The target is a nucleotidyltransferase family protein from Maricaulis: MIEAVLADPLAVRALEGARRLDLPDHALMAGALYKAVWNALTGRPPGYGVSDYDLAYFDASDLSWEAEDRVIRRARPVFEDMPVPVEVCNQARVHLWFNEKYGTNRLPLRNTEDALRHFASLTHAVALRLDRDGKPDLLAPLGLDAVFSRTIRPVEGVSNPDGWNRKCDSQKQLWPELDFVRA

The starting design is a 68-residue minibinder: MVDVEKVKKELVDILIKNINDEIEEDEFIEENIKIGMEYKDNKEIKEFVRELFRERSEIKGLGYSPYI

Modelled complex:
């Protein structure tokens, strides 16, 4: 997995930019990792099908949207040269917008790794950061088996099944040889 | 001198084609990155390319990926 992610020059730029930004408990998550694995498994070039990079961080000291917006603005010049967006999101705020949008009762996350345990698929539950020495630090609290599977499944009781199905339809265009199980 | 409005129109035309299923996801992503790299020294065009990636995701309801 790490080798597949590091083969994508844009993923490397995102990881290095994230390391310089040094947001608390930061990691590049989900699509930047599992799509890199899919590209390696299907013989596609590094970076194929990656339309954004998700940069997580965790800071519970100020949960206001204004505090997150200040972090987003601080990150903007770091990723100014990226040809696709780098989306910066405070995992400490997820329950605030998720519960409102989907009518759920999720508790506050405890850290960035805790966020991975609540993703819509085991395939998505991966993240990567560079440590102070520039060495890869992989987060895979639910393991790697699903990431290397050719069958992509939603968790039971996914909060937004229509959104999952739209994601399946979009990703099927990019990787028609993979099996996306509808919710 | 770069004709920013002409480039923006080209980018919008690519988005409309993708939304209308005239071009698929791989072609949309590839063309937007190509134009963004061609005009990498133009701040306004770079930001517009990134905004179109976000707008496409919103229109298609692809939204917040990890928690869908």
């Amino acid at each position: 997995m790490i080798e597949a992610v590091l083969a994508d020059p844009l993923a490397v730029r995102a990881l290095e930019g994230a390391r310089r930004l040094d947001l608390p408990d930061h990691a590049l998550m989900a699509g930047a990792l599992y799509k890199a694995v899919w590209n390696a498994l299907t013989g596609r070039p590094p970076g194929y099908g990656v339309s954004d990079y998700d940069l997580a961080y965790f800071d519970a000291s100020d949960l206001s949207w204004e505090a997150e917006d200040r972090v987003i603005r601080r990150a903007r010049p770091v990723f100014e040269d990226m040809p696709v967006p780098v989306e910066v999101c405070n995992q400490a705020r997820v329950h605030l917008w998720f519960n409102e949008k989907y009518g759920t009762n999720r508790l506050p996350l405890r850290n960035t790794e805790d966020a991975l345990r609540h993703f819509a698929s085991l395939t998505h539950a991966v993240a990567l950061r560079l440590d102070r020495d520039g060495k890869p630090d992989l987060l895979a609290p639910l393991g790697l088996d699903a990431v290397f599977s050719r069958t992509i499944r939603p968790v039971e009781g996914v909060s937004n099944p229509d959104g999952w199905n739209r994601k399946c339809d979009s990703q099927k265009q990019l990787w028609p040889e993979l099996d996306f199980v509808r919710a | 001198m770069v004709d920013v409005e002409k480039v923006k129109k080209e980018l919008v035309d690519i988005l409309i084609k993708n939304i209308n299923d005239e071009i698929e996801e791989d072609e949309f992503i590839e063309e937007n990155i190509k134009i963004g790299m061609e005009y990498k020294d133009n701040k306004e065009i770079k930001e517009f390319v990134r905004e179109l990636f976000r707008e496409r995701s919103e229109i298609k309801g692809l939204g917040y990926s990890p928690y869908i």

Binder helices 2 and 3 cover target Pro83, Val84 and Pro85 and the loop from Tyr48 to Ser51, with salt bridges to target Asp81 and Glu87. The binder's C-terminal loop reaches a largely aromatic patch that includes target Trp97, Phe98, His118 and Phe119.

All structures and binding outcomes here are computed, not measured. Each variant carries binder mutations made on the reference, the best design so far, which is initially the starting design.

## Variant 1

In p.Glu24Asp/p.Glu25Asp/p.Phe53Gln, two glutamates shorten and a helix 3 ring becomes an amide. Both glutamates contact target Gln173, Glu25 also engages target Ser170 and Leu174, and Phe53 covers target Ser51, Val84 and Pro85.

The combination greatly weakens predicted binding, and the binder cannot be placed reliably. Lost nonpolar packing and shorter reach may both contribute.

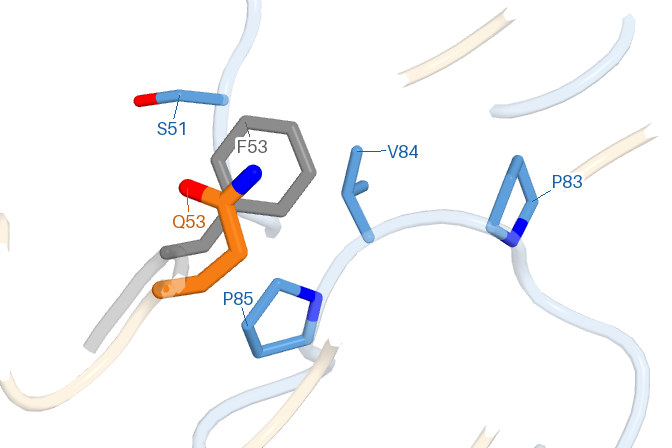
The p.Phe53Gln mutation, overlaid on the reference pose, with the old side chain gray, the new one orange, and target Ser51, Pro83, Val84 and Pro85 blue. Dashes in these pictures mark polar contacts in a single prediction; a bond that most other predictions lack is treated as absent in the text.

## Variant 2

The mutation p.Tyr64Phe removes the hydroxyl from a C-terminal loop residue that only grazes target Cys89.

In this variant, the modelled interaction is greatly weakened, with no dependable binding geometry. The hydroxyl appears to matter, although the sparse contact does not explain why.

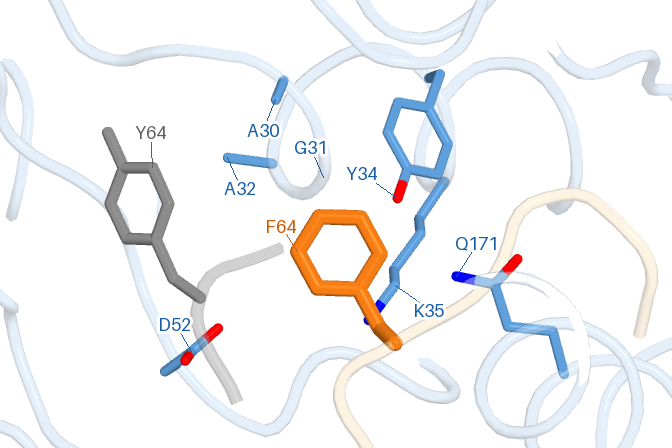
The p.Tyr64Phe mutation on the reference pose, with target Tyr34, Lys35, Asp52 and Gln171.

## Variant 3

The set p.Arg54Phe/p.Arg56Asn/p.Gly61Asp alters helix 3 and the following loop. Arg54 lies against target Pro85 and forms a salt bridge with target Glu87, Arg56 brushes target Ser170, and the Gly61 backbone hydrogen-bonds to target Arg166.

Versus the reference, this variant is predicted to be much the weaker binder, and its placement is uncertain. Losing the salt bridge or glycine's backbone freedom could be responsible.

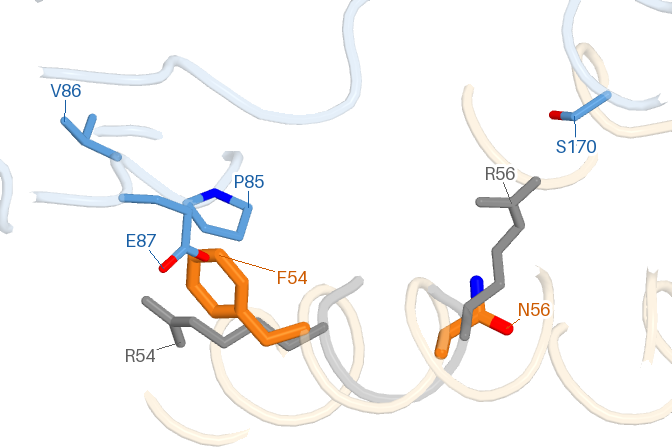
The p.Arg54Phe/p.Arg56Asn mutations on the reference pose, with target Pro85, Val86, Glu87 and Ser170.

## Variant 4

The set p.Glu24Pro/p.Ile33Val/p.Phe53Met changes a loop contact with target Gln173, a helix 2 contact with target Pro83 and Val84, and the ring over target Ser51, Val84 and Pro85, respectively.

The computed interaction suffers severely, and no clear arrangement emerges. Valine and methionine remain nonpolar, so side-chain shape may matter, though proline could also distort the loop.

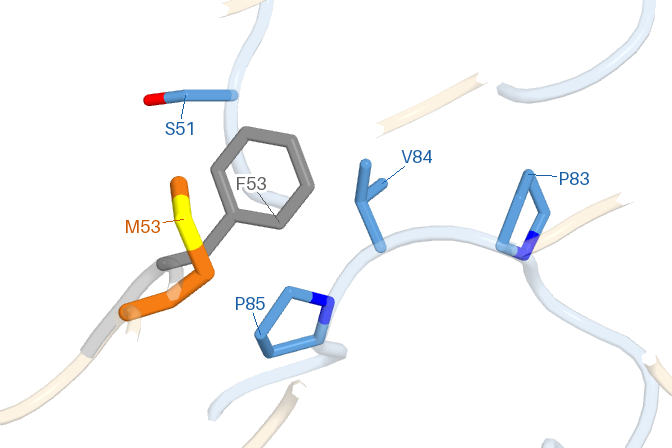
The p.Phe53Met mutation beside target Ser51, Pro83, Val84 and Pro85.

## Variant 5

The mutation p.Arg54Lys swaps one positive side chain for another where helix 3 meets target Pro85 and pairs with target Glu87.

After this change, the binder is expected to bind far more loosely, and its contacts cannot be assigned. Charge alone seems insufficient: arginine's longer reach and flat guanidinium group may suit both target residues.

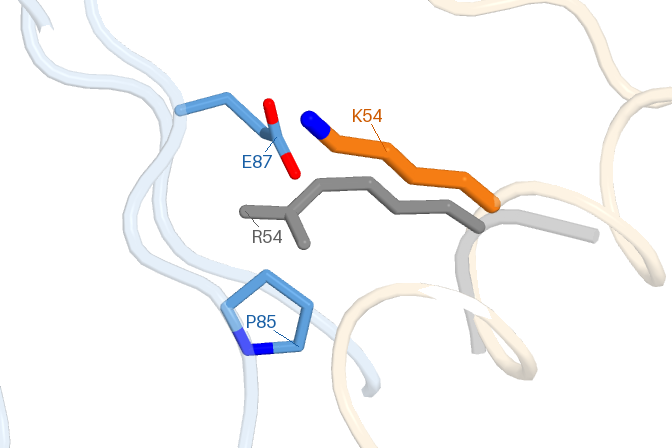
The p.Arg54Lys mutation beside target Pro85 and Glu87.

## Variant 6

The mutation p.Ile68Tyr enlarges the binder's last residue, which rests against target Asn160, Gly163 and Trp164.

It weakens predicted binding and leaves the binder's position in doubt. A long ring with a polar tip may fit this surface less well than compact isoleucine.

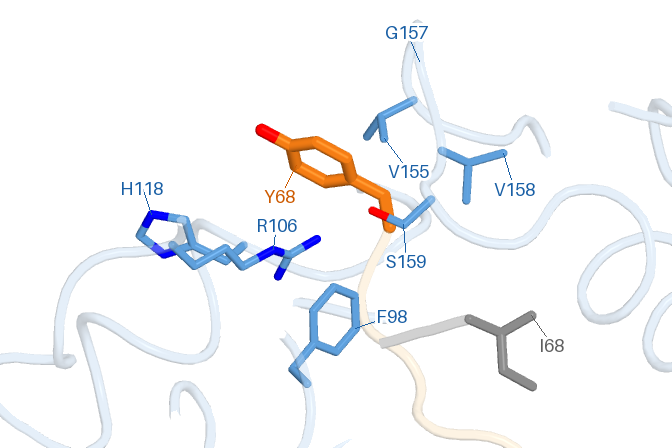
The p.Ile68Tyr mutation on the reference pose, with target Phe98, Arg106, His118, Val155 and Ser159.

## Variant 7

The mutations p.Lys46Ser/p.Val49Tyr/p.Phe53Met all fall in helix 3. Lys46 forms a salt bridge with target Asp81, Val49 skims target Pro83, and Phe53 covers target Ser51, Val84 and Pro85.

In this variant, the predicted interaction is sharply weakened, without a credible bound arrangement. A lost charge pair, crowding by tyrosine and removal of the phenyl ring are all plausible causes.

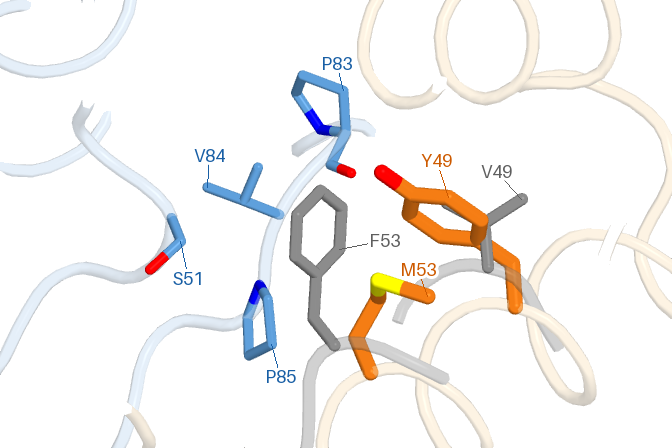
The p.Val49Tyr/p.Phe53Met mutations on the reference pose, with target Ser51, Pro83, Val84 and Pro85.

## Variant 8

The set p.Glu24Gly/p.Ile29Val/p.Tyr64Trp shrinks two residues and enlarges another. Glu24 touches target Gln173, Ile29 in helix 2 sits against target Gly49, Ser51 and Leu174, and Tyr64 grazes target Cys89.

Versus the reference, this variant is modelled as a far weaker binder, with unresolved contacts. As in variant 2, the Tyr64 hydroxyl is gone, but reduced packing or a looser loop could also contribute.

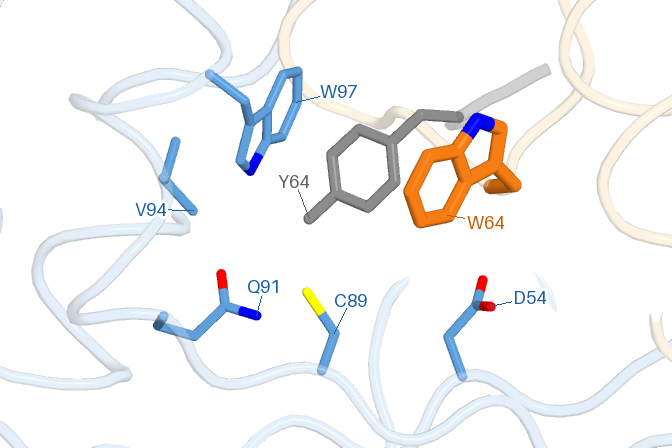
The p.Tyr64Trp mutation with target Asp54, Cys89, Gln91, Val94 and Trp97.

## Variant 9

The set p.Gly36Ala/p.Arg50Lys/p.Lys60Leu spans helices 2 and 3. Gly36 has no consistent contact, and Lys60 only brushes target Arg166. Arg50 hydrogen-bonds to the backbone of target Glu80 and Met82 and lies along target Val84 and Pro85.

The predicted interaction benefits, and this variant becomes the reference. Ala36 meets target Pro83, Lys50 adds a hydrogen bond to the target Phe79 backbone, and Leu60 stays peripheral. Binder Lys43 now touches target Glu80 and binder Tyr64 reaches target Trp164 and Lys167, while binder Glu25 loses target Gln173. Lysine's compact charged tip may suit the clustered carbonyls, and alanine favors helices, but neither effect is isolated.

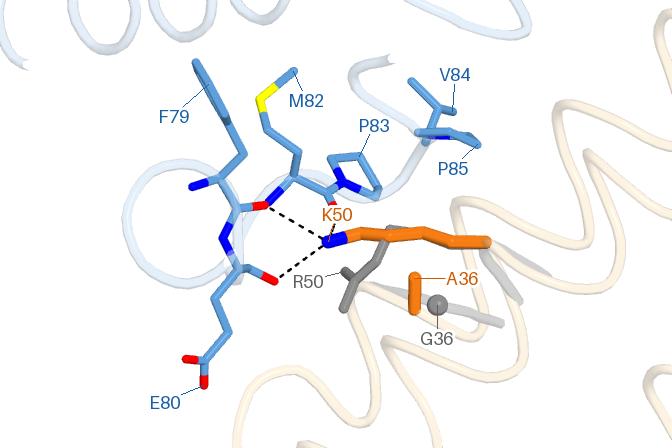
The p.Gly36Ala/p.Arg50Lys mutations with target Phe79, Glu80 and Met82 through Pro85.

## Variant 10

The mutation p.Ile33Ala trims the helix 2 side chain that rests on target Pro83 and Val84.

After this change, the binder is predicted to bind far more loosely, with no well-defined placement. A methyl group probably cannot fill the space that isoleucine occupies against this nonpolar patch.

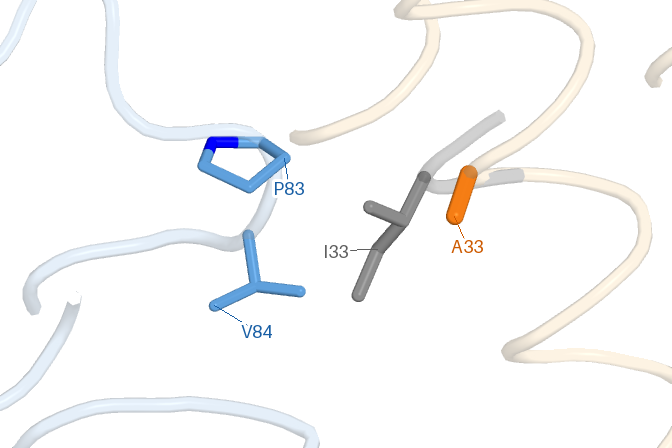
The p.Ile33Ala mutation beside target Pro83 and Val84.

## Variant 11

The set p.Glu25Leu/p.Asp26Pro/p.Pro66Gly alters the start of helix 2 and the C-terminal loop. Glu25 hydrogen-bonds to target Ser170 and touches target Leu174, Asp26 meets target Tyr48, and Pro66 lies on target Phe119.

The combination weakens modelled binding. Leu25 and Pro26 both contact target Gln173 and Leu174, and Gly66 forms a backbone hydrogen bond with target Ala120. These contacts may not offset losing the Ser170 hydrogen bond and the original Tyr48 and Phe119 packing. Binder Ile33, Lys46 and Tyr64 also lose target Pro83, Glu80 and Trp164, respectively.

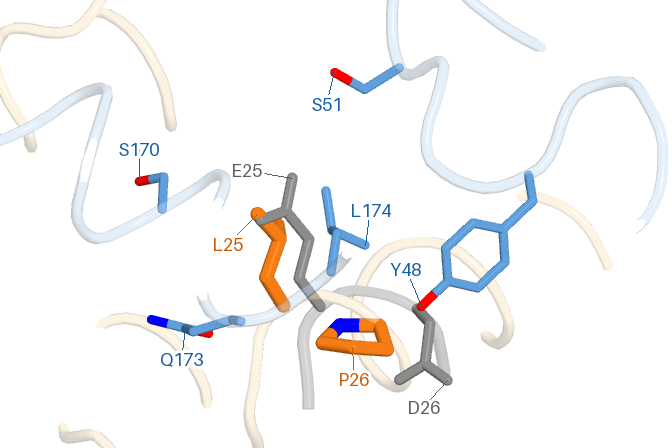
The p.Glu25Leu/p.Asp26Pro mutations with target Tyr48, Ser51, Ser170, Gln173 and Leu174.

## Variant 12

The mutation p.Lys43Leu removes the charge from a helix 3 residue that leans on target Glu80.

In this variant, the computed interaction is roughly preserved, and the reference stays. Leu43 still touches target Glu80, suggesting that this contact needs no charge. Binder Lys46 loses its salt bridge to that glutamate, while binder Tyr67 and Ile68 gain target Leu109 and Arg106, respectively.

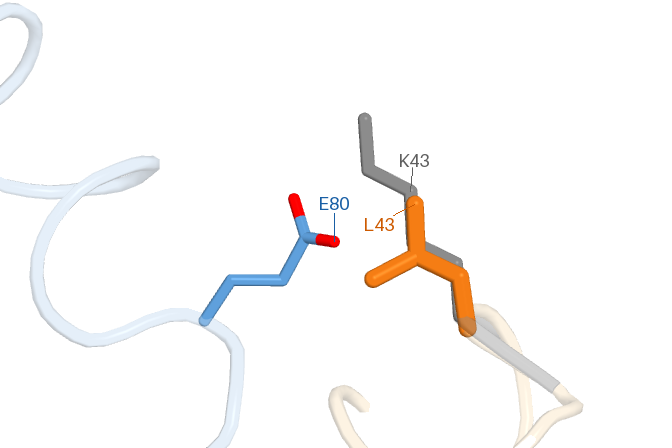
The p.Lys43Leu mutation beside target Glu80.

## Variant 13

The mutation p.Ser57Lys replaces a helix 3 serine that has no persistent target contact.

Versus the reference, this variant is predicted to be the stronger binder, and it is carried forward. Lys57 forms a salt bridge with target Asp52, while binder Asp26 gains target Leu174 and binder Tyr67 gains target Leu109. The long positive side chain probably helps by reaching a carboxylate that serine leaves unengaged.

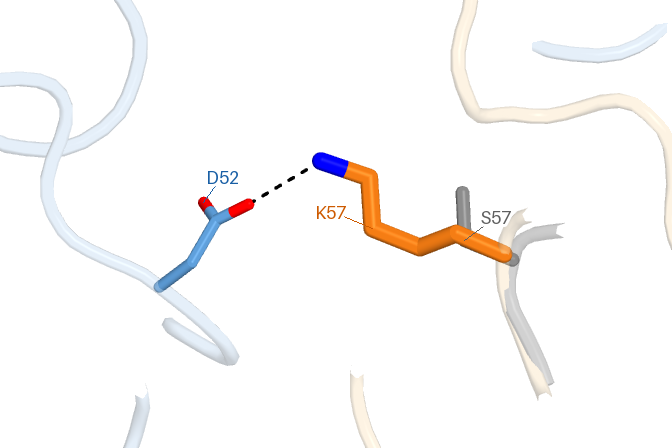
The p.Ser57Lys mutation beside target Asp52.

## Variant 14

The mutation p.Leu62Arg replaces a loop leucine nestled against target Arg166 and Ser170.

The modelled interaction suffers heavily, and the bound geometry becomes unreliable. Leucine can lie along the hydrocarbon portion of target Arg166, whereas another arginine probably meets repulsion in this basic region.

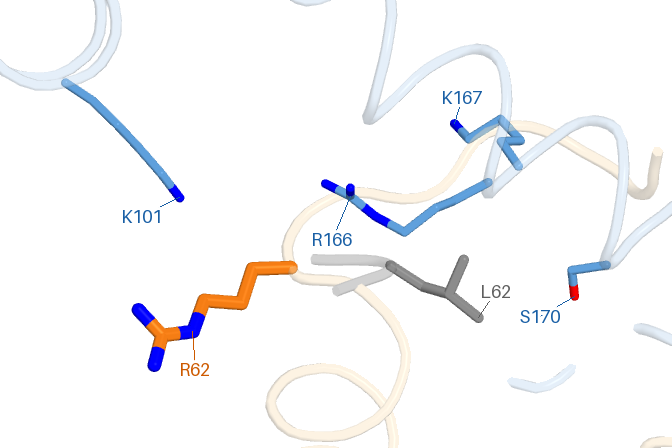
The p.Leu62Arg mutation on the reference pose, with target Lys101, Arg166, Lys167 and Ser170.

## Variant 15

The set p.Asp26Val/p.Lys46Glu/p.Arg56Pro affects both interface helices. Asp26 touches target Tyr48 and Leu174, Lys46 forms salt bridges with target Glu80 and Asp81, and Arg56 skims target Ser170.

After these changes, the binder is expected to bind much more loosely, and no trustworthy arrangement appears. Glutamate facing acidic residues and proline inside helix 3 are both likely liabilities, though the individual effects cannot be separated.

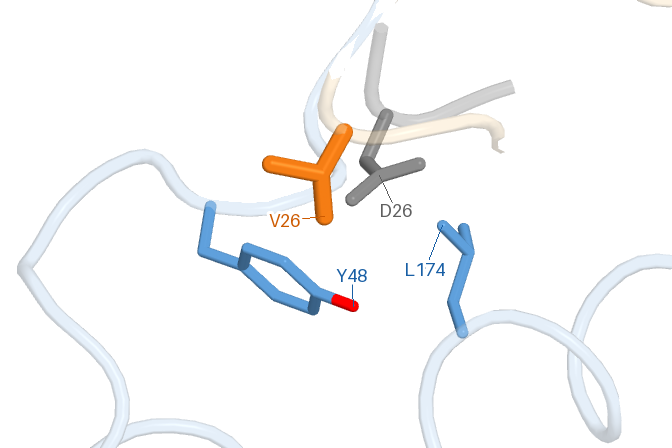
The p.Asp26Val mutation on the reference pose, with target Tyr48 and Leu174.

## Variant 16

The set p.Met37Tyr/p.Leu52Met/p.Gly63Arg alters helix 2, helix 3 and the C-terminal loop. In the reference, neither Met37 nor Leu52 contacts the target consistently, and Gly63 only grazes target Lys101.

The combination strengthens predicted binding and becomes the reference. Tyr37 lies against target Pro83, while Met52 remains without a partner and Arg63 stays marginal. Aromatic rings stack well on proline, which offers a plausible explanation, but Tyr37 is not tested alone.

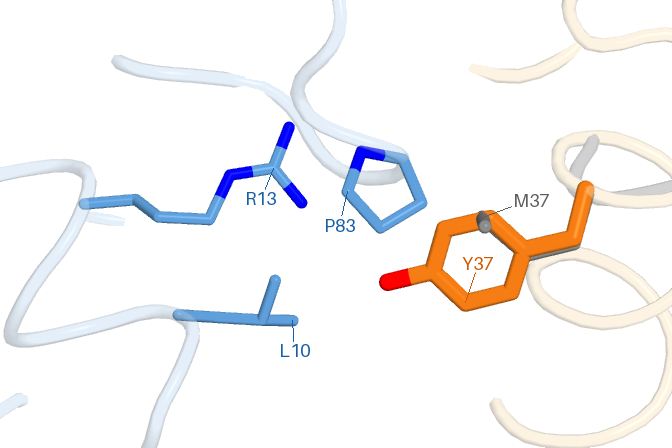
The p.Met37Tyr mutation with target Leu10, Arg13 and Pro83.

## Variant 17

The set p.Tyr37Leu/p.Arg56Glu/p.Tyr67Thr replaces two rings and reverses a charge. Tyr37 rests on target Pro83, and Arg56 brushes target Ser170. In the C-terminal loop, Tyr67 hydrogen-bonds to target Gln91 amid target Val94, Trp97, Phe98, Leu109, Ala115, His118 and Phe119.

In this variant, the predicted interaction is greatly weakened, and the binder's position is unresolved. Threonine probably leaves the aromatic pocket underfilled, although the other mutations may contribute.

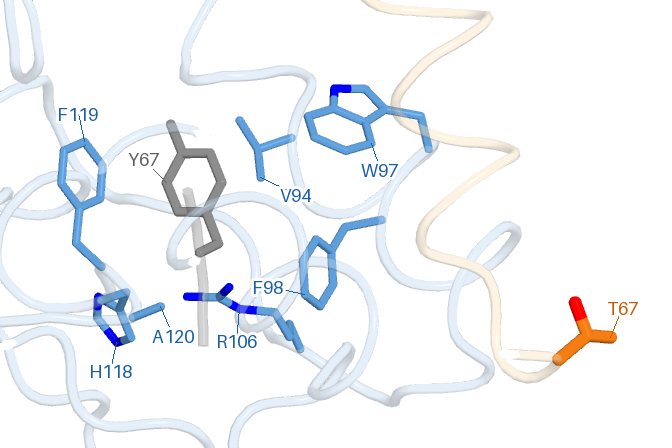
The p.Tyr67Thr mutation on the reference pose, with target Val94, Trp97, Phe98, His118 and Phe119.

## Final design and target preferences

The best design overall is variant 16: MVDVEKVKKELVDILIKNINDEIEEDEFIEENIKIAYEYKDNKEIKEFVKEMFRERKEILGLRYSPYI

It carries p.Gly36Ala/p.Met37Tyr/p.Arg50Lys/p.Leu52Met/p.Ser57Lys/p.Lys60Leu/p.Gly63Arg. Its interface is modelled with confidence, and its predicted binding is far better than that of the starting design.

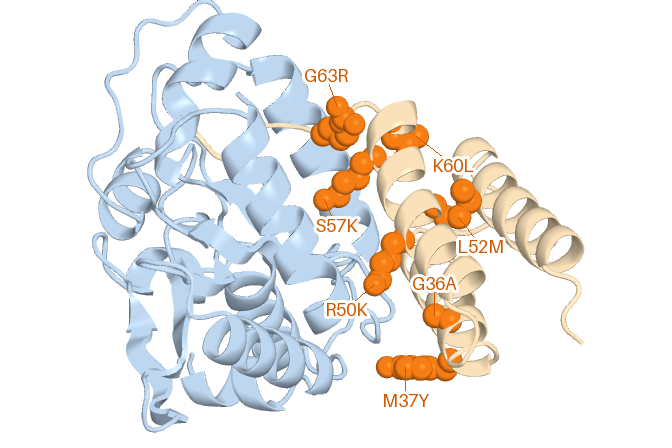
The final complex, with the target pale blue, the binder pale orange and side chains that differ from the start as orange spheres.

The predictions favor nonpolar cover over target Pro83 to Pro85, supplied by binder Ile33, Ala36, Tyr37 and Phe53, with the most direct evidence for Ile33. Around that patch they favor positive binder side chains: Lys46 at target Glu80 and Asp81, Lys50 at the neighboring backbone carbonyls, Arg54 at target Glu87 and Lys57 at target Asp52. Single mutations support the last two. At the start of helix 2, binder Glu25 supplies a hydrogen bond to target Ser170.

In the binder's C-terminal loop, the favored design keeps nonpolar Leu62 against target Arg166, tyrosine at 64, Pro66 on target Phe119, Tyr67 in the aromatic pocket and compact isoleucine at 68. Support for positions 25, 66 and 67 comes only from contacts and combined mutations.

The predictions disfavor alanine at binder position 33, arginine at 62 and tyrosine at 68, as well as every tested combination that removes the ring at 53 or 67. They also disfavor two seemingly conservative changes, lysine at 54 and phenylalanine at 64, where keeping the charge or the ring is not enough.